# Varying a nanobody against ribosomal protein uL29

A phenylalanine projects from a helix of bacterial uL29, a protein of the large ribosomal subunit, amid a mixture of nonpolar and charged side chains. This surface was the site for a 126-residue nanobody. All structures and binding effects described here were predicted by a model, and none is an experimental finding.

Target sequence: MKASELRKLSIDELRKKERELKENLFRLKFKLATGDLENTAQIRETRRDIARIKTILREYELEGQYGK

Starting nanobody: QVQLQESGGGLVQPGSSLRLSCAASGFTFSDYDMHWVRQAPGKGPEWVSIISDDGSRARYATSVKGRFSISRDNPSKTLYLQMNSLRPEDSAVYYCARDPGTDDVVRFAGGLVDYRGQGTQVTVSS

Predicted complex (target, then binder):
Amino acid sequence: MKASELRKLSIDELRKKERELKENLFRLKFKLATGDLENTAQIRETRRDIARIKTILREYELEGQYGK
Amino acid sequence: QVQLQESGGGLVQPGSSLRLSCAASGFTFSDYDMHWVRQAPGKGPEWVSIISDDGSRARYATSVKGRFSISRDNPSKTLYLQMNSLRPEDSAVYYCARDPGTDDVVRFAGGLVDYRGQGTQVTVSS
């Protein structure tokens, strides 16, 4: 999912998306461990999406600190 | 630095139980999924189990499912493997290993993990 699409989500939607991606990443790691994962790029892509969400959530946290 | 120290191995008879422990230090333990990996003499590493960072999910290799149970205690930074109904084919050095999270990996077990401990020997023999 592109960063521009993620920035349109609310904080609550981003937290829900992060949980969903972490669940999927755990499933992909299991498939990698058992040799059942043909497209290992899925792991990298999922990790990148989680990192993008964490960055956006941190930006909101910092904005809230300035807004005090 | 990242340190992982396994303990609890030993020489046991078939059908016995053992509980392995792994003490973690040098990183935020609760941020990382964790694995057990084992290596028998003359063989490559074999993945055994993974547990999620919060402990809510666990998965096992087919060869150990139903007999082994992975757990963790995040306050004490400790990973566990309960091994029941041990068989001679379970004999190996058992490694506690960290999943790399969102970082690019430097490899044990085919790139699955980034750090491992020194290992603890489990020997199942009649």

Residues are numbered sequentially along each chain, without an antibody numbering scheme. In the starting model, that phenylalanine, target F26, touched binder D33 in CDR1 and I50, S52 and R57 in CDR2. The binder's framework W47 lay against target F30, A33 and T34, while CDR3 reached target K29, L32, A33 and R47.

## S52→D and L112→T

Predicted affinity was higher with S52→D in CDR2 and L112→T in CDR3, and this variant became the baseline. Position 52 stayed against target F26, while the smaller threonine kept target L32 but lost A33. Binder D33 also lost contact with F26, and binder G101 its backbone hydrogen bond to target R47. These losses did not explain the gain.

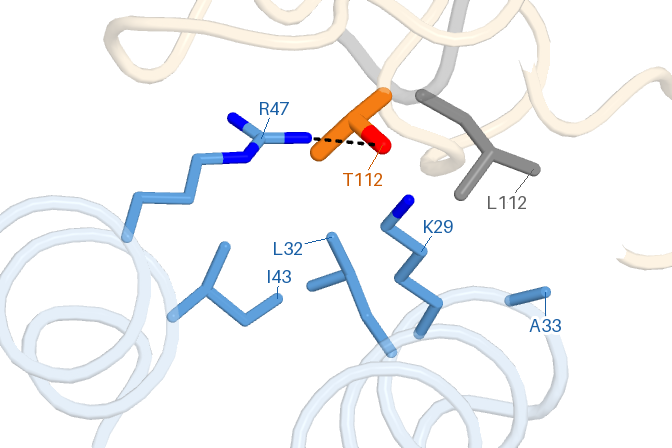
L112→T near target K29, L32, A33, I43 and R47, with the old side chain gray, the new one orange and target residues blue. These views use one predicted model apiece and draw its polar contacts as dashes; the discussion ignores those that don't recur across predictions.

## R57→N and T112→W

Combining R57→N in CDR2 with T112→W in CDR3 was predicted to diminish binding, so neither was kept. Asparagine still touched target F26 but gave up arginine's salt bridge to E23. Tryptophan added target T40 and I43 to the L32 contact. Either the lost charge or the added bulk could have been responsible.

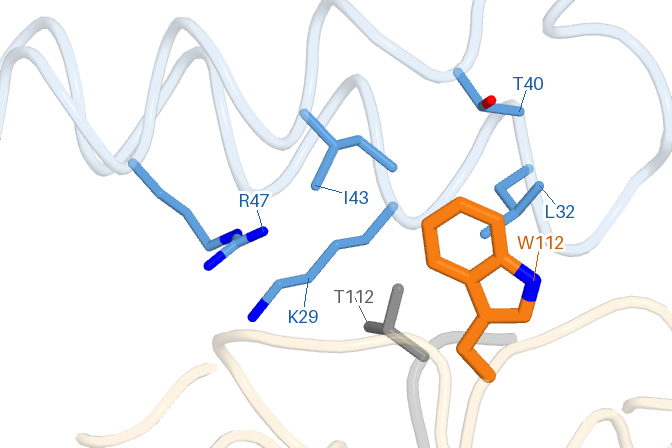
T112→W with target K29, L32, T40, I43 and R47.

## I51→F

The calculation strongly disfavored I51→F in CDR2. Isoleucine had only grazed target F26, and the variant could not be placed reliably on the target. This position usually faces a nanobody's interior, where a ring may have disturbed the loop's support.

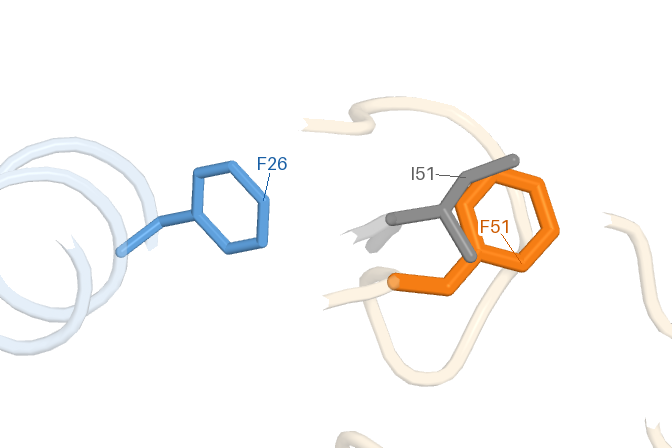
I51→F beside target F26.

## D52→S

Reverting with D52→S left predicted affinity about the same, and D52 stayed. Both small polar residues rested on target F26. Because this variant differed from the start only by L112→T, it suggested that threonine had supplied most of the earlier gain.

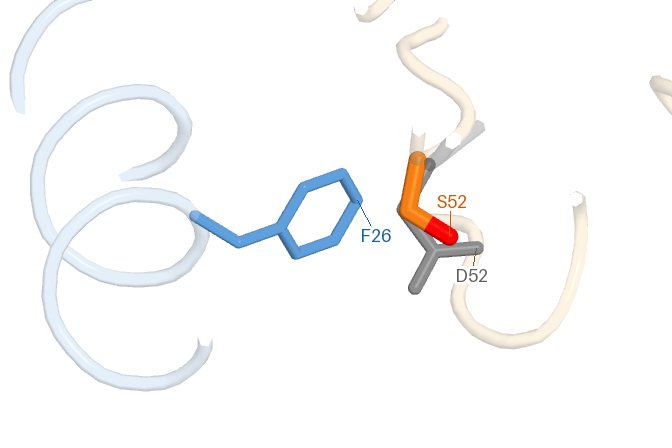
D52→S beside target F26.

## G111→I

The modelled interaction got stronger with G111→I in CDR3, which entered the baseline. Glycine had made no consistent target contact, whereas isoleucine settled against target A33. Covering alanine's methyl group with a nonpolar side chain was a plausible source of the benefit.

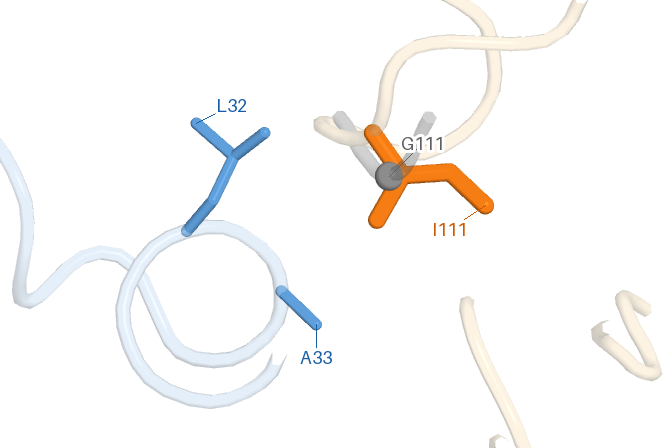
G111→I with target L32 and A33.

## D99→Q

The CDR3 mutation D99→Q was far inferior by the score and was dropped. Aspartate had lain against target K29 and formed salt bridges with K29 and R47. Neutral glutamine could not supply that charge pairing, a likely reason for the loss, although the variant yielded no dependable structure of the complex.

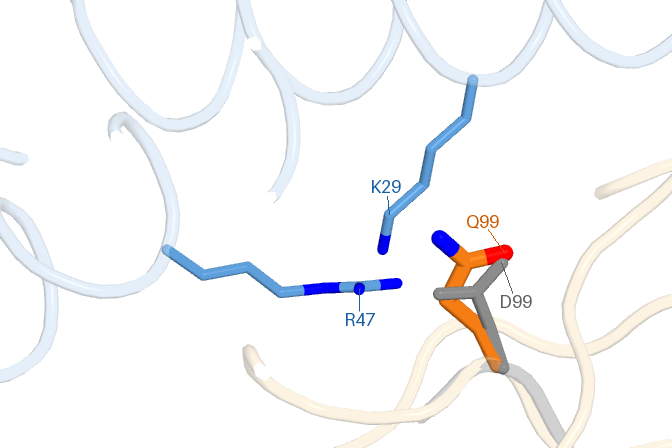
D99→Q laid onto the earlier design's pose, with target K29 and R47.

## D103→K

Predicted affinity was lower after D103→K in CDR3, so aspartate remained. Both residues only brushed target R47, and binder G101 regained its backbone hydrogen bond to that arginine. Direct contacts did not account for the decline, but lysine may have been repelled by the target's arginine-rich patch.

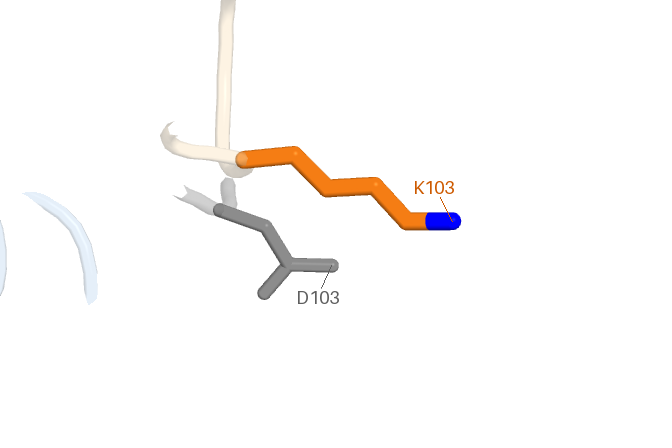
D103→K, with no target residue close enough to be drawn.

## T112→L

Restoring leucine with T112→L was predicted to boost binding, and the baseline took it up. Threonine by now only skimmed target L32 and R47, while leucine fitted against L32 and T40. At the start, leucine had contacted L32 and A33 instead. With binder I111 now on A33, it may have found a better seat, which showed why a mutation can be worth retesting after its neighbor changes.

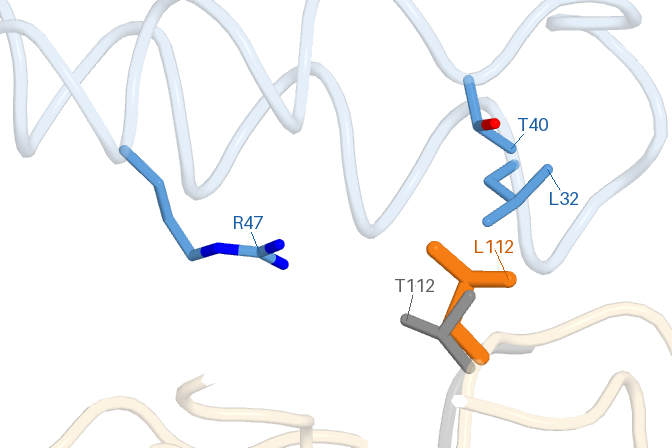
T112→L with target L32, T40 and R47.

## I111→V

Shortening the side chain with I111→V made little difference to the score, and isoleucine was retained. Valine also lay against target A33, so a smaller branched hydrocarbon apparently sufficed.

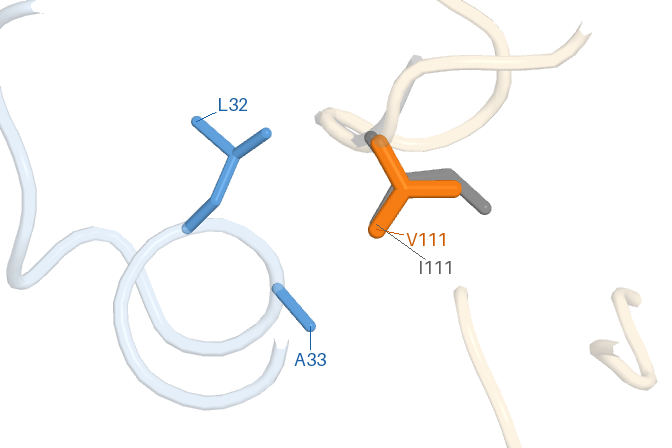
I111→V with target L32 and A33.

## R57→K

The modelled interaction was essentially unchanged by R57→K, leaving arginine in the baseline. Lysine kept the contact with target F26 but lost both the packing and the salt bridge with E23. That particular bridge therefore seemed dispensable, at least while a long, positive side chain remained.

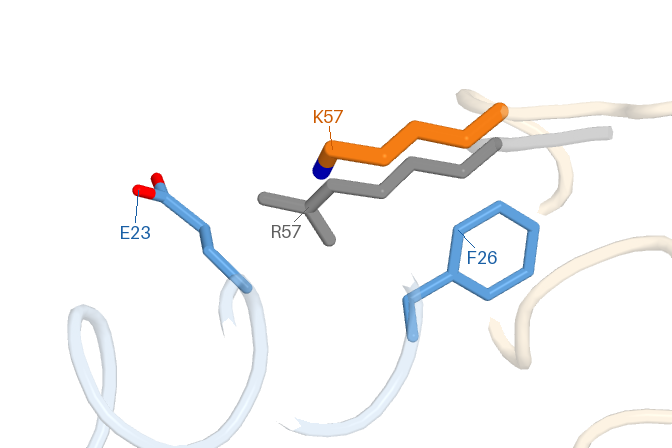
R57→K with target E23 and F26.

## R57→Y

With R57→Y, predicted affinity was much lower, and the variant was set aside. Tyrosine, like lysine, kept target F26 and lost E23, so the contacts alone did not separate the two outcomes. Losing the positive charge near E23, or having to accommodate a rigid ring, may have made the difference.

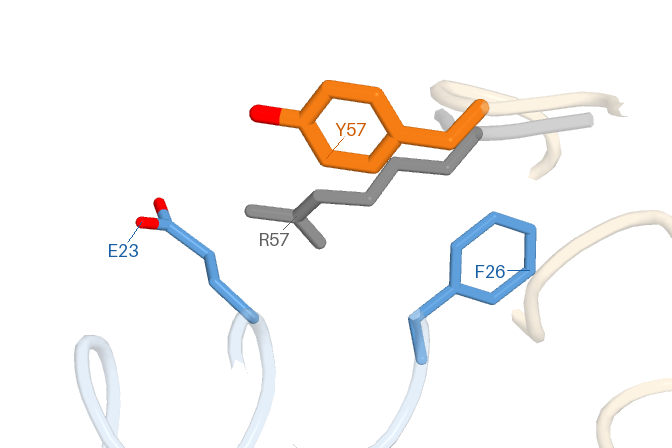
R57→Y with target E23 and F26.

## I51→W

I51→W was predicted to diminish binding sharply and was not adopted. Tryptophan had as little contact with target F26 as isoleucine did, but nearby binder D53 lost its salt bridge to target K22. Together with the phenylalanine variant, this suggested that aromatic bulk at position 51 distorted CDR2.

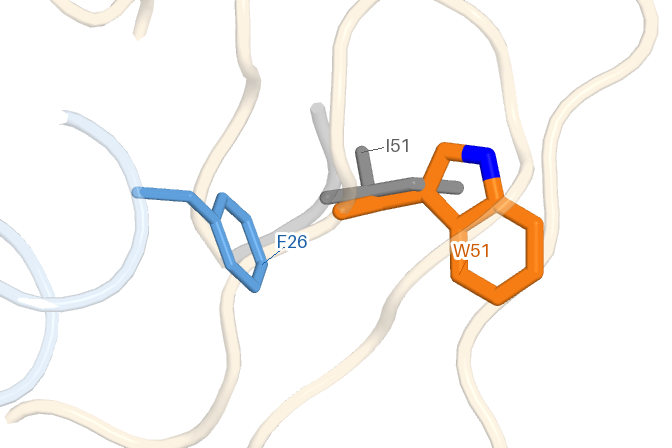
I51→W beside target F26.

## I50→L

The calculation was indifferent to I50→L in CDR2, so I50 stayed. Both residues nestled against target F26 and K29, consistent with a spot that accepted either shape of medium-sized hydrocarbon.

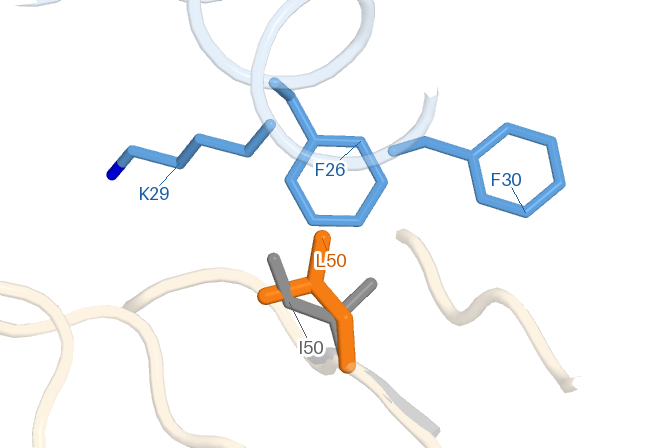
I50→L with target F26, K29 and F30.

## G110→F

The modelled interaction got weaker with G110→F in CDR3, and glycine was kept. Glycine had marginal contact with target L32, and the large ring merely grazed L32 and A33. It gained little packing and may have cost the loop a backbone shape that glycine allowed.

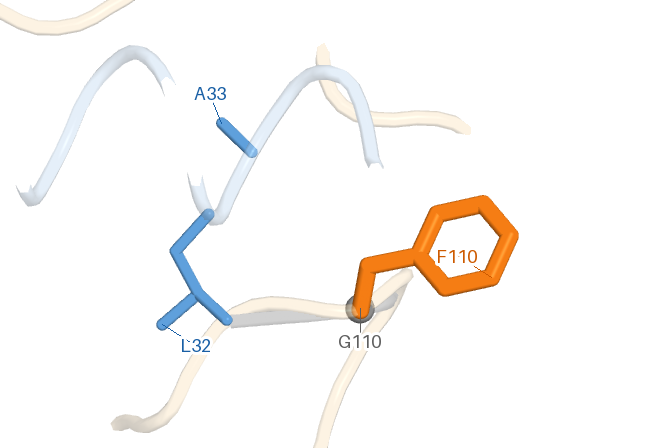
G110→F with target L32 and A33.

## I50→D and D52→Y

The CDR2 pair I50→D and D52→Y proved far inferior by the score and was discarded. Both original residues had touched target F26, with I50 also meeting K29, but the variant had no trustworthy placement. Burying a charge at position 50 or crowding F26 from position 52 could each have hurt, and neither mutation was tested alone.

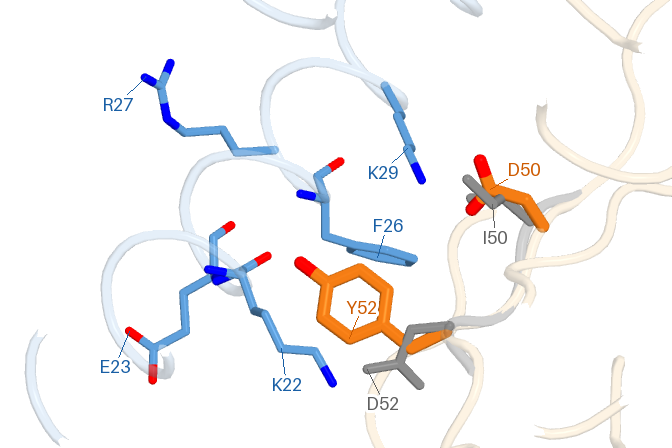
I50→D and D52→Y laid onto the earlier design's pose, with target K22, E23, F26, R27 and K29.

## R59→M and G110→H

R59→M in CDR2 together with G110→H in CDR3 was disfavored by the calculation, and the baseline stood. Methionine preserved arginine's contacts with target F26 and F30. Histidine lightly brushed target L32 and A33, where glycine had brushed only L32. The resemblance to G110→F pointed toward the loss of glycine, though a cost from R59→M could not be excluded.

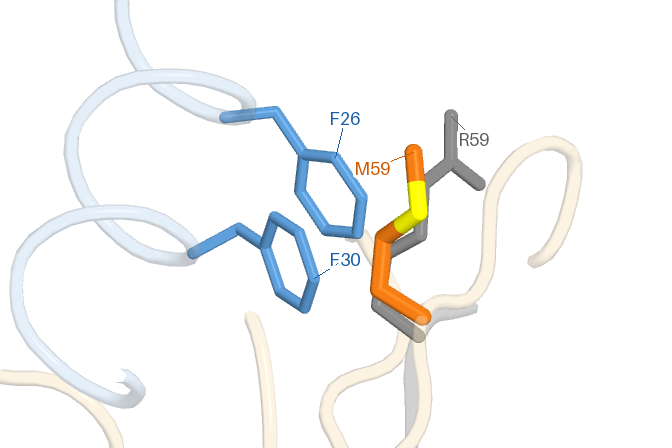
R59→M with target F26 and F30.

## D103→W

Predicted affinity held roughly level with D103→W, which was not carried forward. In this baseline, aspartate formed salt bridges with target R47 and R48, whereas tryptophan leaned on R44. Packing an aromatic ring against arginine may have offset the lost charge pairs.

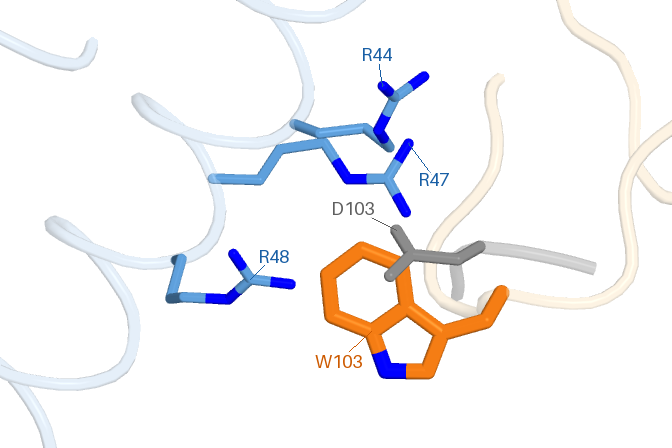
D103→W with target R44, R47 and R48.

## The resulting design

The best design was the baseline established by T112→L: QVQLQESGGGLVQPGSSLRLSCAASGFTFSDYDMHWVRQAPGKGPEWVSIIDDDGSRARYATSVKGRFSISRDNPSKTLYLQMNSLRPEDSAVYYCARDPGTDDVVRFAGILVDYRGQGTQVTVSS

It differed from the start only by S52→D and G111→I, since position 112 had returned to leucine. Its predicted affinity was much higher than the start's, although confidence in the modelled interface was moderate.

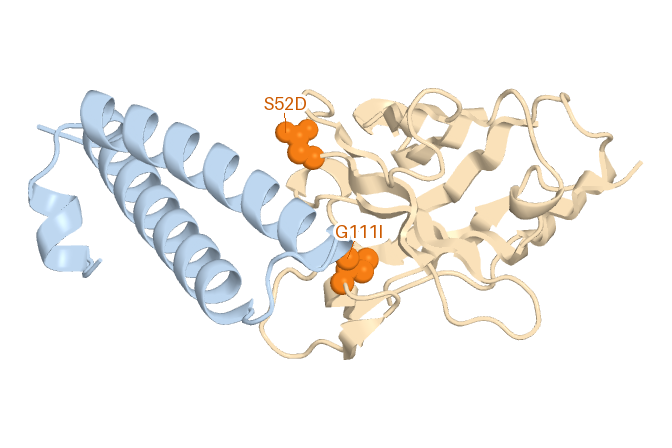
The whole final complex, with the target pale blue, the binder pale orange and the side chains from S52→D and G111→I as orange spheres.

## What uL29 wants from a binder

The predictions favored covering the target's nonpolar residues with side chains of suitable size. Binder I50, D52, R57 and R59 surrounded target F26, while binder W47 and R59 covered F30. Position 50 accepted isoleucine or leucine, and position 52 aspartate or serine. In CDR3, the preferred arrangement put isoleucine or valine at 111 against target A33 and, alongside I111, leucine at 112 against target L32 and T40.

Around this patch, the calculation favored complementary charges, most clearly aspartate at binder position 99 facing target K29 and arginine or lysine at 57 near target E23. Binder D33 and D53 also paired with target K29 and K22, respectively, but were never varied. Position 103 tolerated aspartate or tryptophan beside the target's arginines.

The predictions argued against aromatic residues at binder position 51, tyrosine at 57, glutamine at 99, lysine at 103, a bulky replacement for G110, and the combination of D50 with Y52. I51 and G110 hardly met the target, yet the calculation favored keeping both, probably because they shaped the loops that did.